The target was a BPTI/Kunitz inhibitor domain-containing protein from Clupeocephala, possibly just one domain of it, with this sequence: MKQMVIFGVFAFATFYMVHTERPEHCFLPQDEGTDPALGADDFQIMLYYDAAKDLCYPFRYLGEGGNANRFTLERLCMRNCSIRAEEIYPVDETKACHFKKALGECFGTYLRYYYDSIHQKCKKFHWTGCVGNGNRFIDHQACNATCAGIYGEMT

The starting design was an 80-residue helical minibinder: SRRRRRRIRRLIRRFRRQMRRMKRYIEKNFGDNPAIMNLFKQFEIAFDMNAIEVKEGREDIKDFRRNFKELMKKIREAIA

Predicted structure:
Amino acid sequence: MKQMVIFGVFAFATFYMVHTERPEHCFLPQDEGTDPALGADDFQIMLYYDAAKDLCYPFRYLGEGGNANRFTLERLCMRNCSIRAEEIYPVDETKACHFKKALGECFGTYLRYYYDSIHQKCKKFHWTGCVGNGNRFIDHQACNATCAGIYGEMT
Amino acid sequence: SRRRRRRIRRLIRRFRRQMRRMKRYIEKNFGDNPAIMNLFKQFEIAFDMNAIEVKEGREDIKDFRRNFKELMKKIREAIA
């Protein structure tokens, strides 16, 4: 929590609280929308933010309607809604090159890459599909493009 | 290739049929159990994501089959 600075009793407290508030759409309920046509197998996997957990989880989006608590990527959902967004998905992506890999808390098995900053190389791991961090890349090329040459302790 | 994509689509359809059969069984026998119903929904999402991975070429067919087998095993264990 950032330090509150008293600037007159009321003004700084209000200003500080507004700057730390999560956007209102992050508190909307999960909404799968409606199926626009026949073919119930035509859906998209999207992410929604769970405010009680401060985490984003996958769900089936049916294609039409819904609400603004819906994101195409887990990191985008976390960046938009999580109070720990910069800690987990720093804007400077190279900071995440030092993170320990996060396997996640879902049940999927998705081949991804993480950067091992001690041995300075990108390695495979299987991500479960939710709950991660910025040290996770879709392929070896993306991992090297972000992290190659970085050396240091894993955190 | 076109032949590989067609094989992947057929495999996904076959696995979805198995998932739908399991869903009907779970609804009939555990429909009043919110924990089991929610867990099965999470398993359905995991399958959907795995299917996307193989369609996009990030996972091969052998690993997709193995992952489905492991997922179905987890479902069966959860309702045992």

The site on the target combined strand residues (Ile45, Pro58, Phe59, Arg60, Tyr110, Arg112) with loop residues (Asp41, Phe43, Cys106 through Thr109, Gly129, Ile138). The binder met it mainly with helix 2, with additional contacts from helix 1, helix 3 and the loop between helices 2 and 3. All structures and binding outcomes here were estimated by computation, and none was measured. Each candidate carried one or more swaps in the binder and was compared with the parent, the best design up to that point.

The first candidate was Glu53Met. In helix 2, Glu53 lay against the target's Tyr110 and formed a salt bridge with its Arg112. The variant was predicted to bind far worse, and no reliable complex emerged. Methionine can pack against a ring but cannot pair with arginine, so the missing charge was a likely cause.

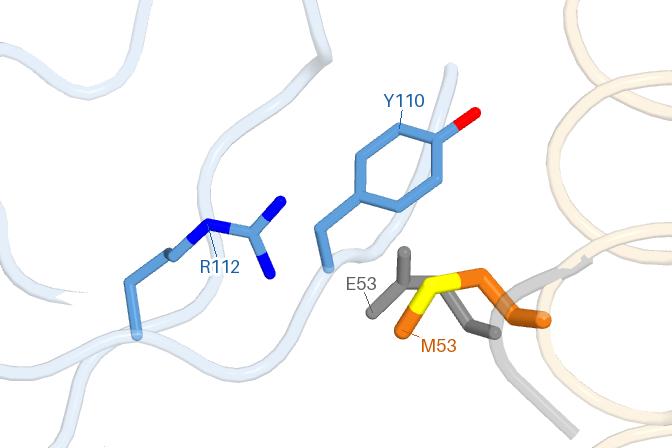
Glu53Met beside target Tyr110 and Arg112, with the old side chain in gray, the new one in orange and target residues in blue. Only one of the repeated predictions is pictured each time, with dashes for its possible hydrogen bonds; some don't hold up in repeat predictions, and the text doesn't count them.

Next came Ala46Tyr, Met49Leu and Asn50Thr, all in helix 2. Ala46 touched the target's Phe107 and made a backbone hydrogen bond to its Tyr110, Met49 nestled against target Ile45, Pro58 and Tyr110, and Asn50 hydrogen-bonded to the backbone of target Thr109. The computed outcome was a large loss of binding, with no trustworthy placement of the binder. Tyrosine may have overfilled alanine's space, but the swaps could not be judged separately.

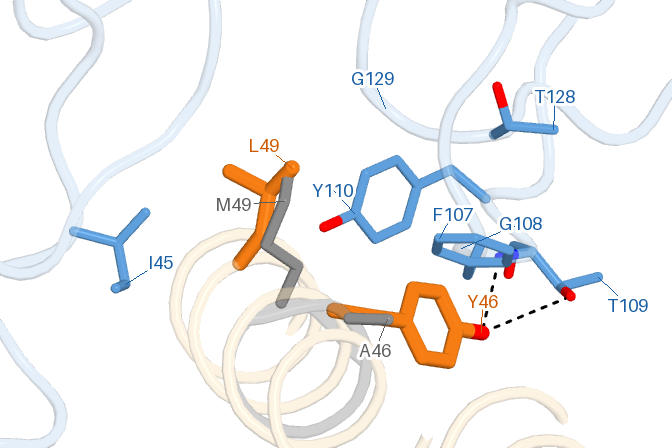
Ala46Tyr and Met49Leu with target residues including Ile45, Phe107 and Tyr110.

Lys74Tyr changed a helix 3 residue that only grazed the target's Phe107. In the prediction, it seemed to hurt binding. The tyrosine found no lasting contact, and the binder's Ala46 lost its hydrogen bond while Asn50 gained one to target Thr109. Placing an aromatic ring near another had not been enough to make them pack.

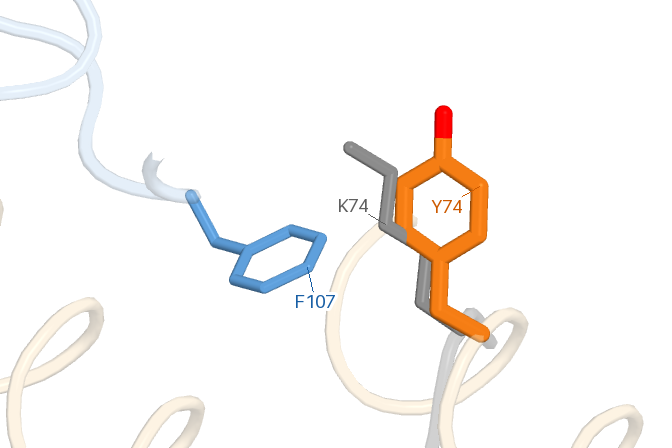
Lys74Tyr near target Phe107.

Gln42Met, Phe43Ile and Glu44Gln were tried together in helix 2, where Gln42 and Phe43 rested on the target's Phe107 and Glu44 brushed its Arg60. This variant was predicted to bind about as well as the parent. Met42 reached target Cys106 as well as Phe107, Gln44 settled against Arg60, and Ile43 had no stable partner. With other contacts also shifting, gains and losses may have cancelled.

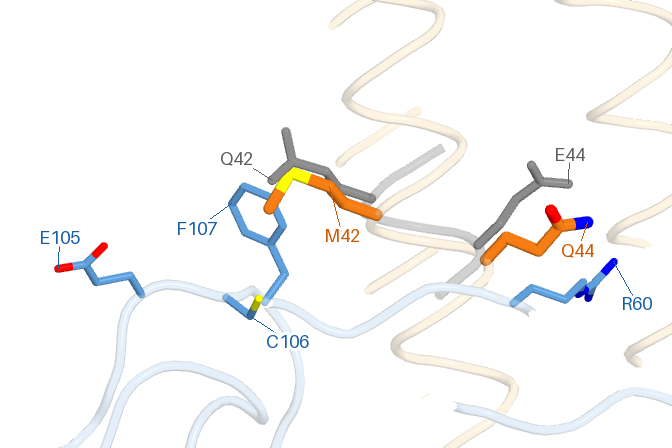
Gln42Met and Glu44Gln with target Arg60, Glu105, Cys106 and Phe107.

Arg58Lys altered the binder's loop, where Arg58 leaned on the target's Ile138 and sat close to the like charge of its Arg112. The modelled outcome was a loss of binding. Lysine barely reached Ile138, suggesting that arginine's length and flat tip offered something that positive charge alone did not.

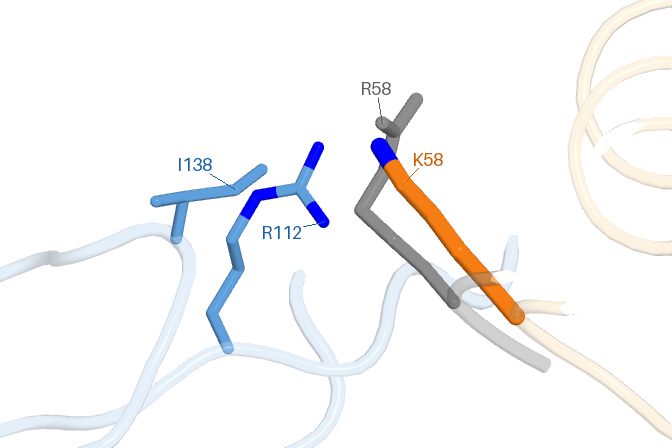
Arg58Lys with target Arg112 and Ile138.

Arg16Gln replaced a helix 1 residue lying against the target's Asp41. The swap looked neutral for predicted binding. Glutamine only skimmed target Asp41 and Phe43, but the binder's Arg13 formed a salt bridge with Asp41 and may have compensated.

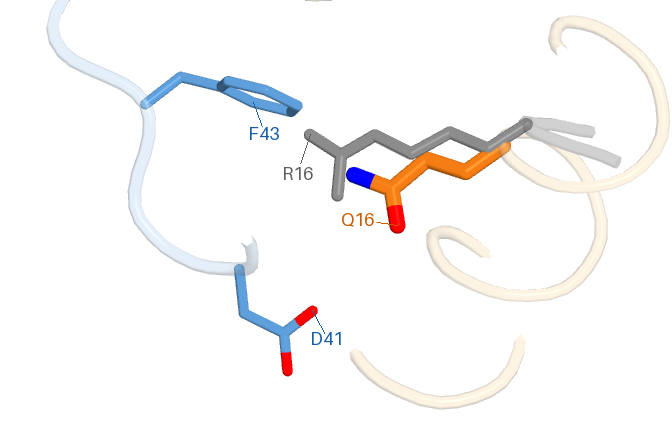
Arg16Gln with target Asp41 and Phe43.

Leu39His changed another helix 2 contact with the target's Phe107. The variant was expected to bind about as well as the parent. Histidine kept that contact, although the binder's Asn50 lost its bond to the target backbone. Position 39 apparently did not require a purely hydrophobic side chain.

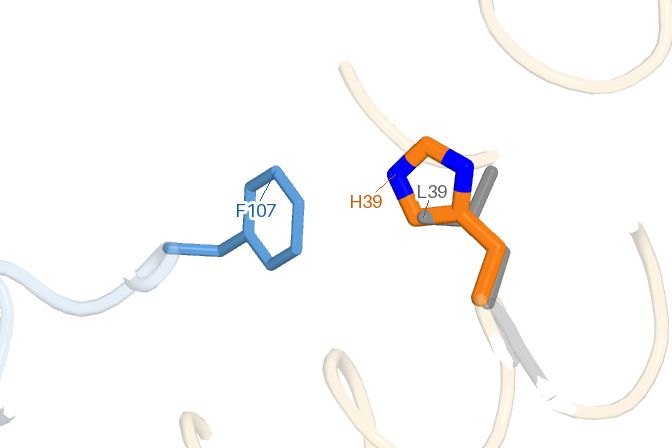
Leu39His beside target Phe107.

Asp48Asn removed the charge from a helix 2 residue that touched the target's Phe43 and Ile45 and formed a salt bridge with its Arg60. The computed outcome was no real change in binding. Asparagine kept only the Phe43 contact, and the binder's Ala46 lost its hydrogen bond. New links may have offset this, from binder Arg20, Asn50 and Glu59 to target Asp41, Thr109 and His126, respectively.

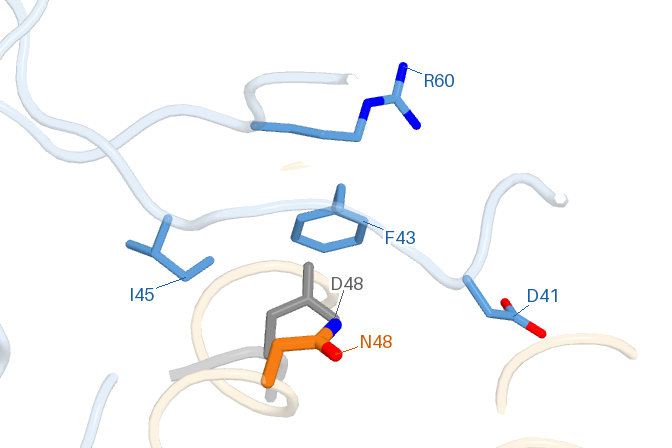
Asp48Asn with target Asp41, Phe43, Ile45 and Arg60.

The next candidate combined Asn50Tyr, Glu53Tyr and Lys74Ile. Asn50 had bonded to the target's Thr109 backbone, Glu53 had engaged its Tyr110 and Arg112, and Lys74 had grazed its Phe107. The set seemed to hurt predicted binding badly, leaving no dependable complex. Losing the glutamate again was a plausible cause, though the other swaps could have contributed.

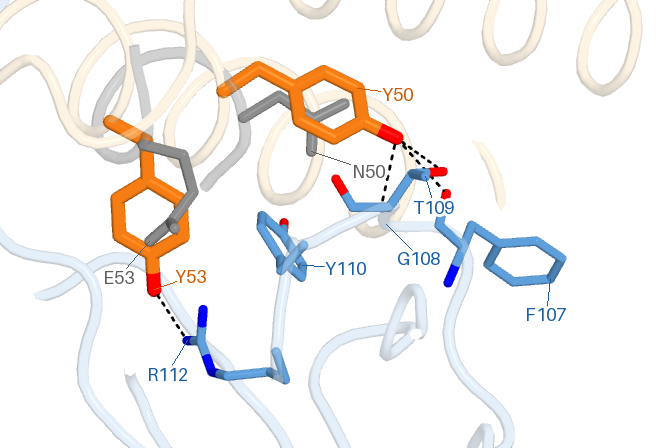
Asn50Tyr and Glu53Tyr with target Phe107 through Tyr110 and Arg112.

Glu59Met changed a binder loop residue in faint contact with the target's Thr109, Leu111 and His126. The variant was predicted to bind about as well as the parent. Methionine only brushed target Thr109 and Tyr110, while the binder's Asn50 and Asn67 lost their contacts with Thr109. The position was probably too peripheral to reward a hydrophobic side chain.

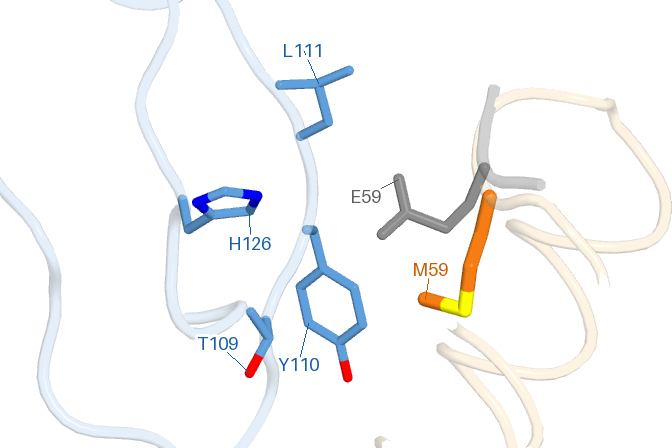
Glu59Met with target Thr109, Tyr110, Leu111 and His126.

Leu39Thr, Glu44Gln and Asn50Gln came together in helix 2. The old residues had, respectively, rested on the target's Phe107, brushed its Arg60 and bonded to its Thr109 backbone. The predicted outcome was a gain in binding, and this candidate became the parent. Gln50 now lay against target Tyr110, Thr39 and Gln44 made no steady contact, and the binder's Ala46 slipped off Phe107. Glutamine's extra reach may have helped, but no candidate isolated it.

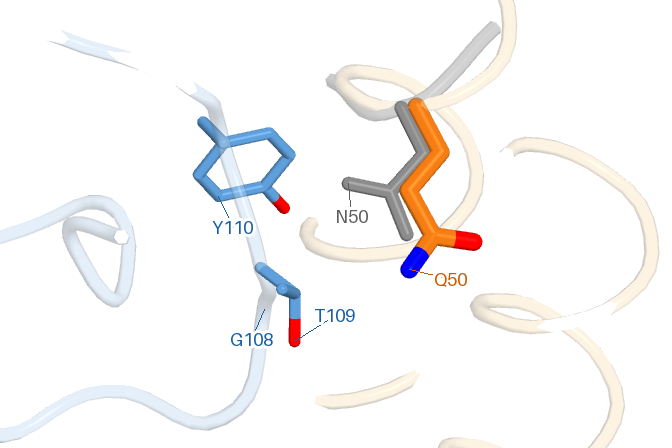
Asn50Gln with target Gly108, Thr109 and Tyr110.

Arg58Tyr returned to the loop arginine that sat against the target's Ile138, near its Arg112. In the model, it seemed to hurt binding severely. Tyrosine still packed against Ile138 and removed the apparent charge repulsion, so the contacts did not explain the loss. Given the lysine result too, arginine may have offered a particular fit or supported the loop's shape.

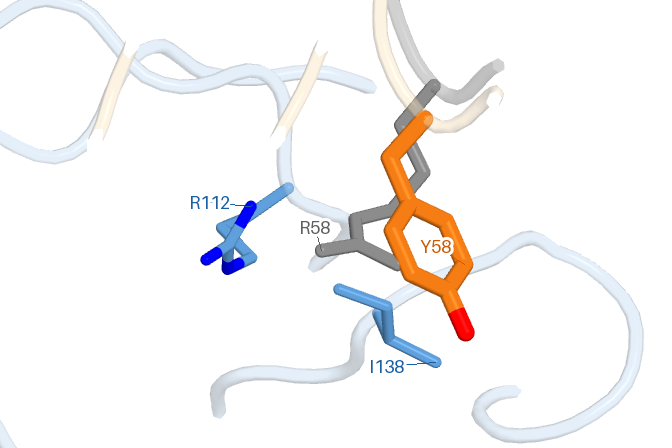
Arg58Tyr with target Arg112 and Ile138.

Gln42Phe, Ala46Ile and Ile52Ala followed in helix 2. In this parent, Gln42 touched the target's Phe107, Ala46 made its backbone bond to target Tyr110, and Ile52 touched target Ile45. The variant was predicted to bind far worse. Phe42 only skimmed target Pro58 and Cys106, Ile46 kept the bond and met Cys106, and Ala52 made no lasting contact. Added bulk at 42 and 46, lost packing at 52, or both could have been responsible.

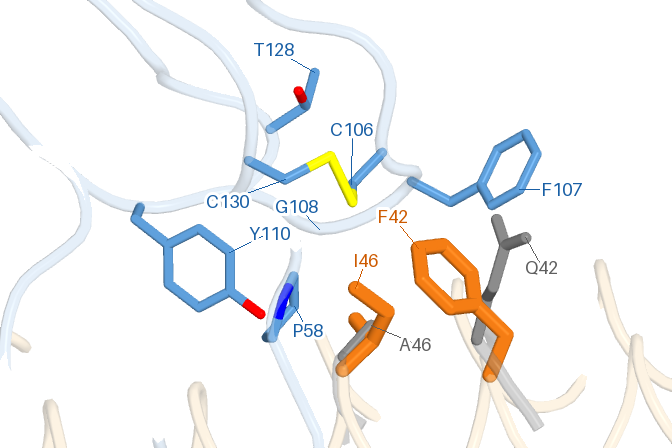
Ala46Ile and Gln42Phe with target residues including Pro58, Cys106, Phe107 and Tyr110.

Lys74Leu replaced the helix 3 lysine, which in this parent hydrogen-bonded to the backbone of the target's Phe107. The computed outcome was a large loss of binding. Leucine, like tyrosine earlier, found no stable contact. A long, flexible side chain ending in an amine probably suited this spot because it could reach a backbone carbonyl.

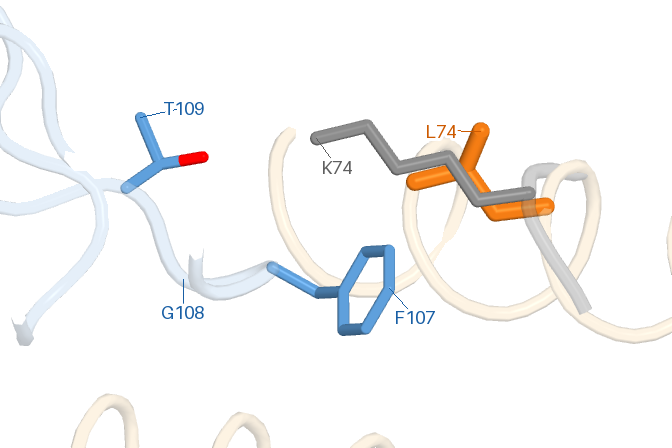
Lys74Leu with target Phe107, Gly108 and Thr109.

Another candidate combined Gln42Arg, Ile52Ser and Lys74Glu. Gln42 and Lys74 had engaged the target's Phe107, and Ile52 its Ile45. Together the swaps seemed to hurt predicted binding heavily, and the binder could not be placed with confidence. Glutamate cannot donate lysine's hydrogen bond and serine offers little hydrophobic surface, but the blame could not be divided among the swaps.

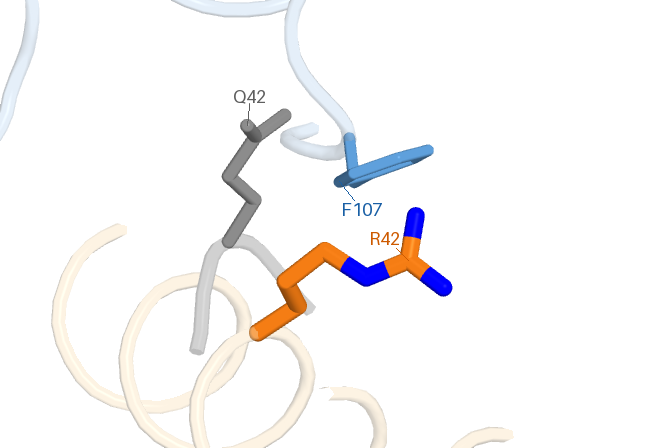
Gln42Arg beside target Phe107.

Glu53Asn put a shorter, neutral side chain where glutamate had met the target's Tyr110 and Arg112. The variant was predicted to bind far worse, again without a reliable complex. With both a hydrophobic and a polar replacement faring so poorly, the salt bridge was the likeliest requirement.

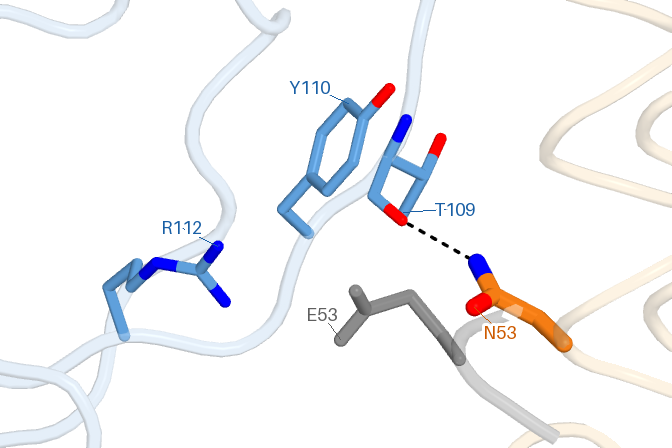
Glu53Asn with target Thr109, Tyr110 and Arg112.

Phe43Ile was then tried alone, replacing the helix 2 ring that rested on the target's Phe107. The modelled outcome was a gain in binding, making this the new parent. Ile43 kept the contact, and the binder's Ala46, Leu71 and Lys74 now packed against Phe107 too, although Ile52 left target Ile45. The smaller side chain may have let its neighbors close around the target's ring. The same swap had shown no net benefit in the earlier combination, so its value probably depended on its surroundings.

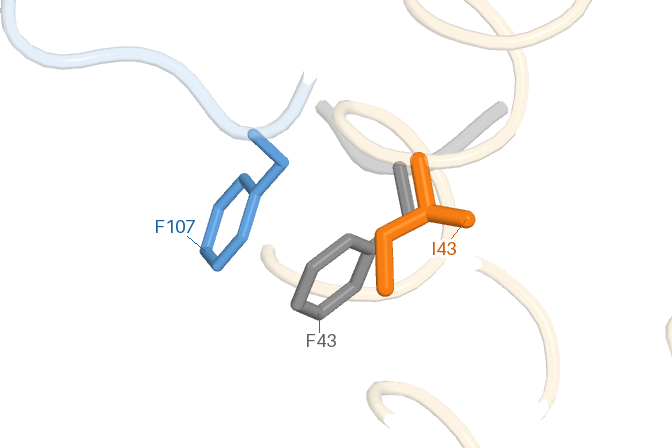
Phe43Ile beside target Phe107.

Ala51Val changed a helix 2 residue with no consistent target contact. It seemed to help predicted binding, and the candidate became the parent. Valine made no steady contact either, so the interface did not explain the gain. Better packing within the binder was one possibility.

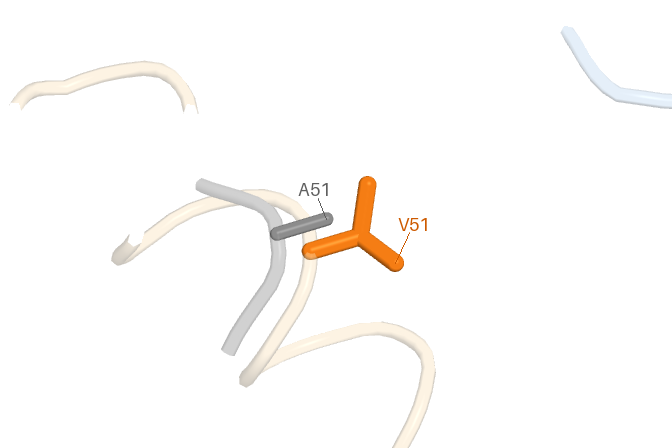
Ala51Val, with no target residue close enough to be drawn.

Gln42Ile replaced the helix 2 glutamine lying against the target's Phe107. The variant was predicted to bind worse. Isoleucine kept that contact, but the binder's Ala46 lost its own. Branching near the backbone may have disturbed the local fit, though Ala46 had lost this contact before without a penalty.

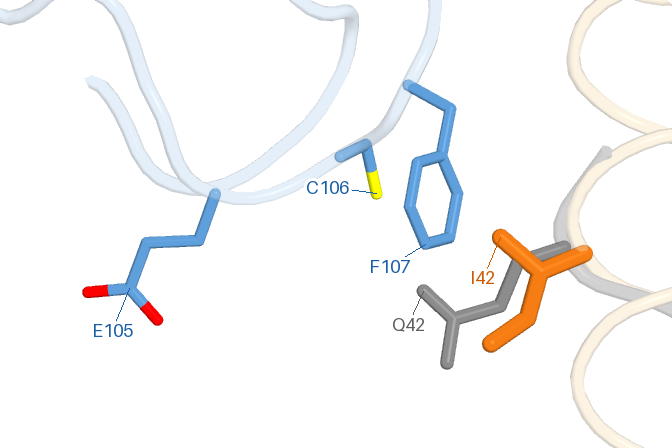
Gln42Ile with target Glu105, Cys106 and Phe107.

The best design overall carried Leu39Thr, Phe43Ile, Glu44Gln, Asn50Gln and Ala51Val, and was predicted to bind far better than the starting design, with a confidently modelled interface. Its sequence was: SRRRRRRIRRLIRRFRRQMRRMKRYIEKNFGDNPAIMNTFKQIQIAFDMQVIEVKEGREDIKDFRRNFKELMKKIREAIA

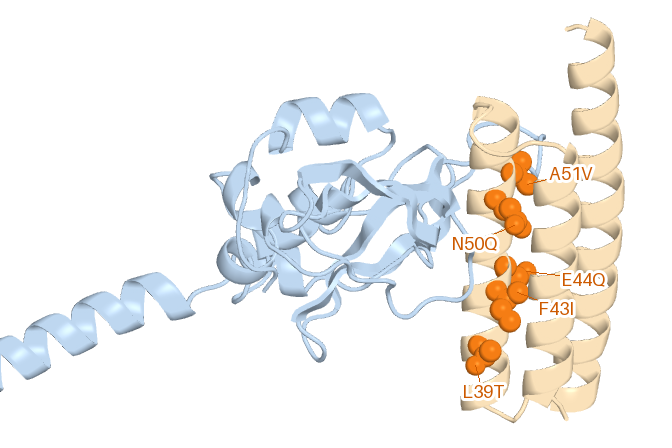
The whole final complex, with the target in pale blue, the binder in pale orange and side chains that differ from the start as orange spheres.

Against this target, the predictions favored a binder that surrounded the target's Phe107 with modestly sized side chains. In the final model these were Thr39, Gln42, Ile43, Ala46 and Leu71, joined by Lys74, which also bonded to the target backbone. Binder Ile45, Met49 and Ile52 supplied hydrophobic cover for the target's Ile45, Pro58 and Phe59, while Met49, Gln50 and Glu53 lay against its Tyr110. Away from direct contact, valine was preferred to alanine at binder position 51.

The clearest preferences among the binder's charged residues were glutamate at 53, paired with target Arg112, lysine at 74, and arginine at 58 despite the like charge nearby. Binder positions 16, 39, 48 and 59 tolerated the replacements tried. The predictions argued against neutralizing position 53, putting hydrophobic residues at 74, replacing Arg58 or using isoleucine at 42. Enlarging Ala46 and shrinking Ile52 also looked risky, although those changes were only seen in combination with others.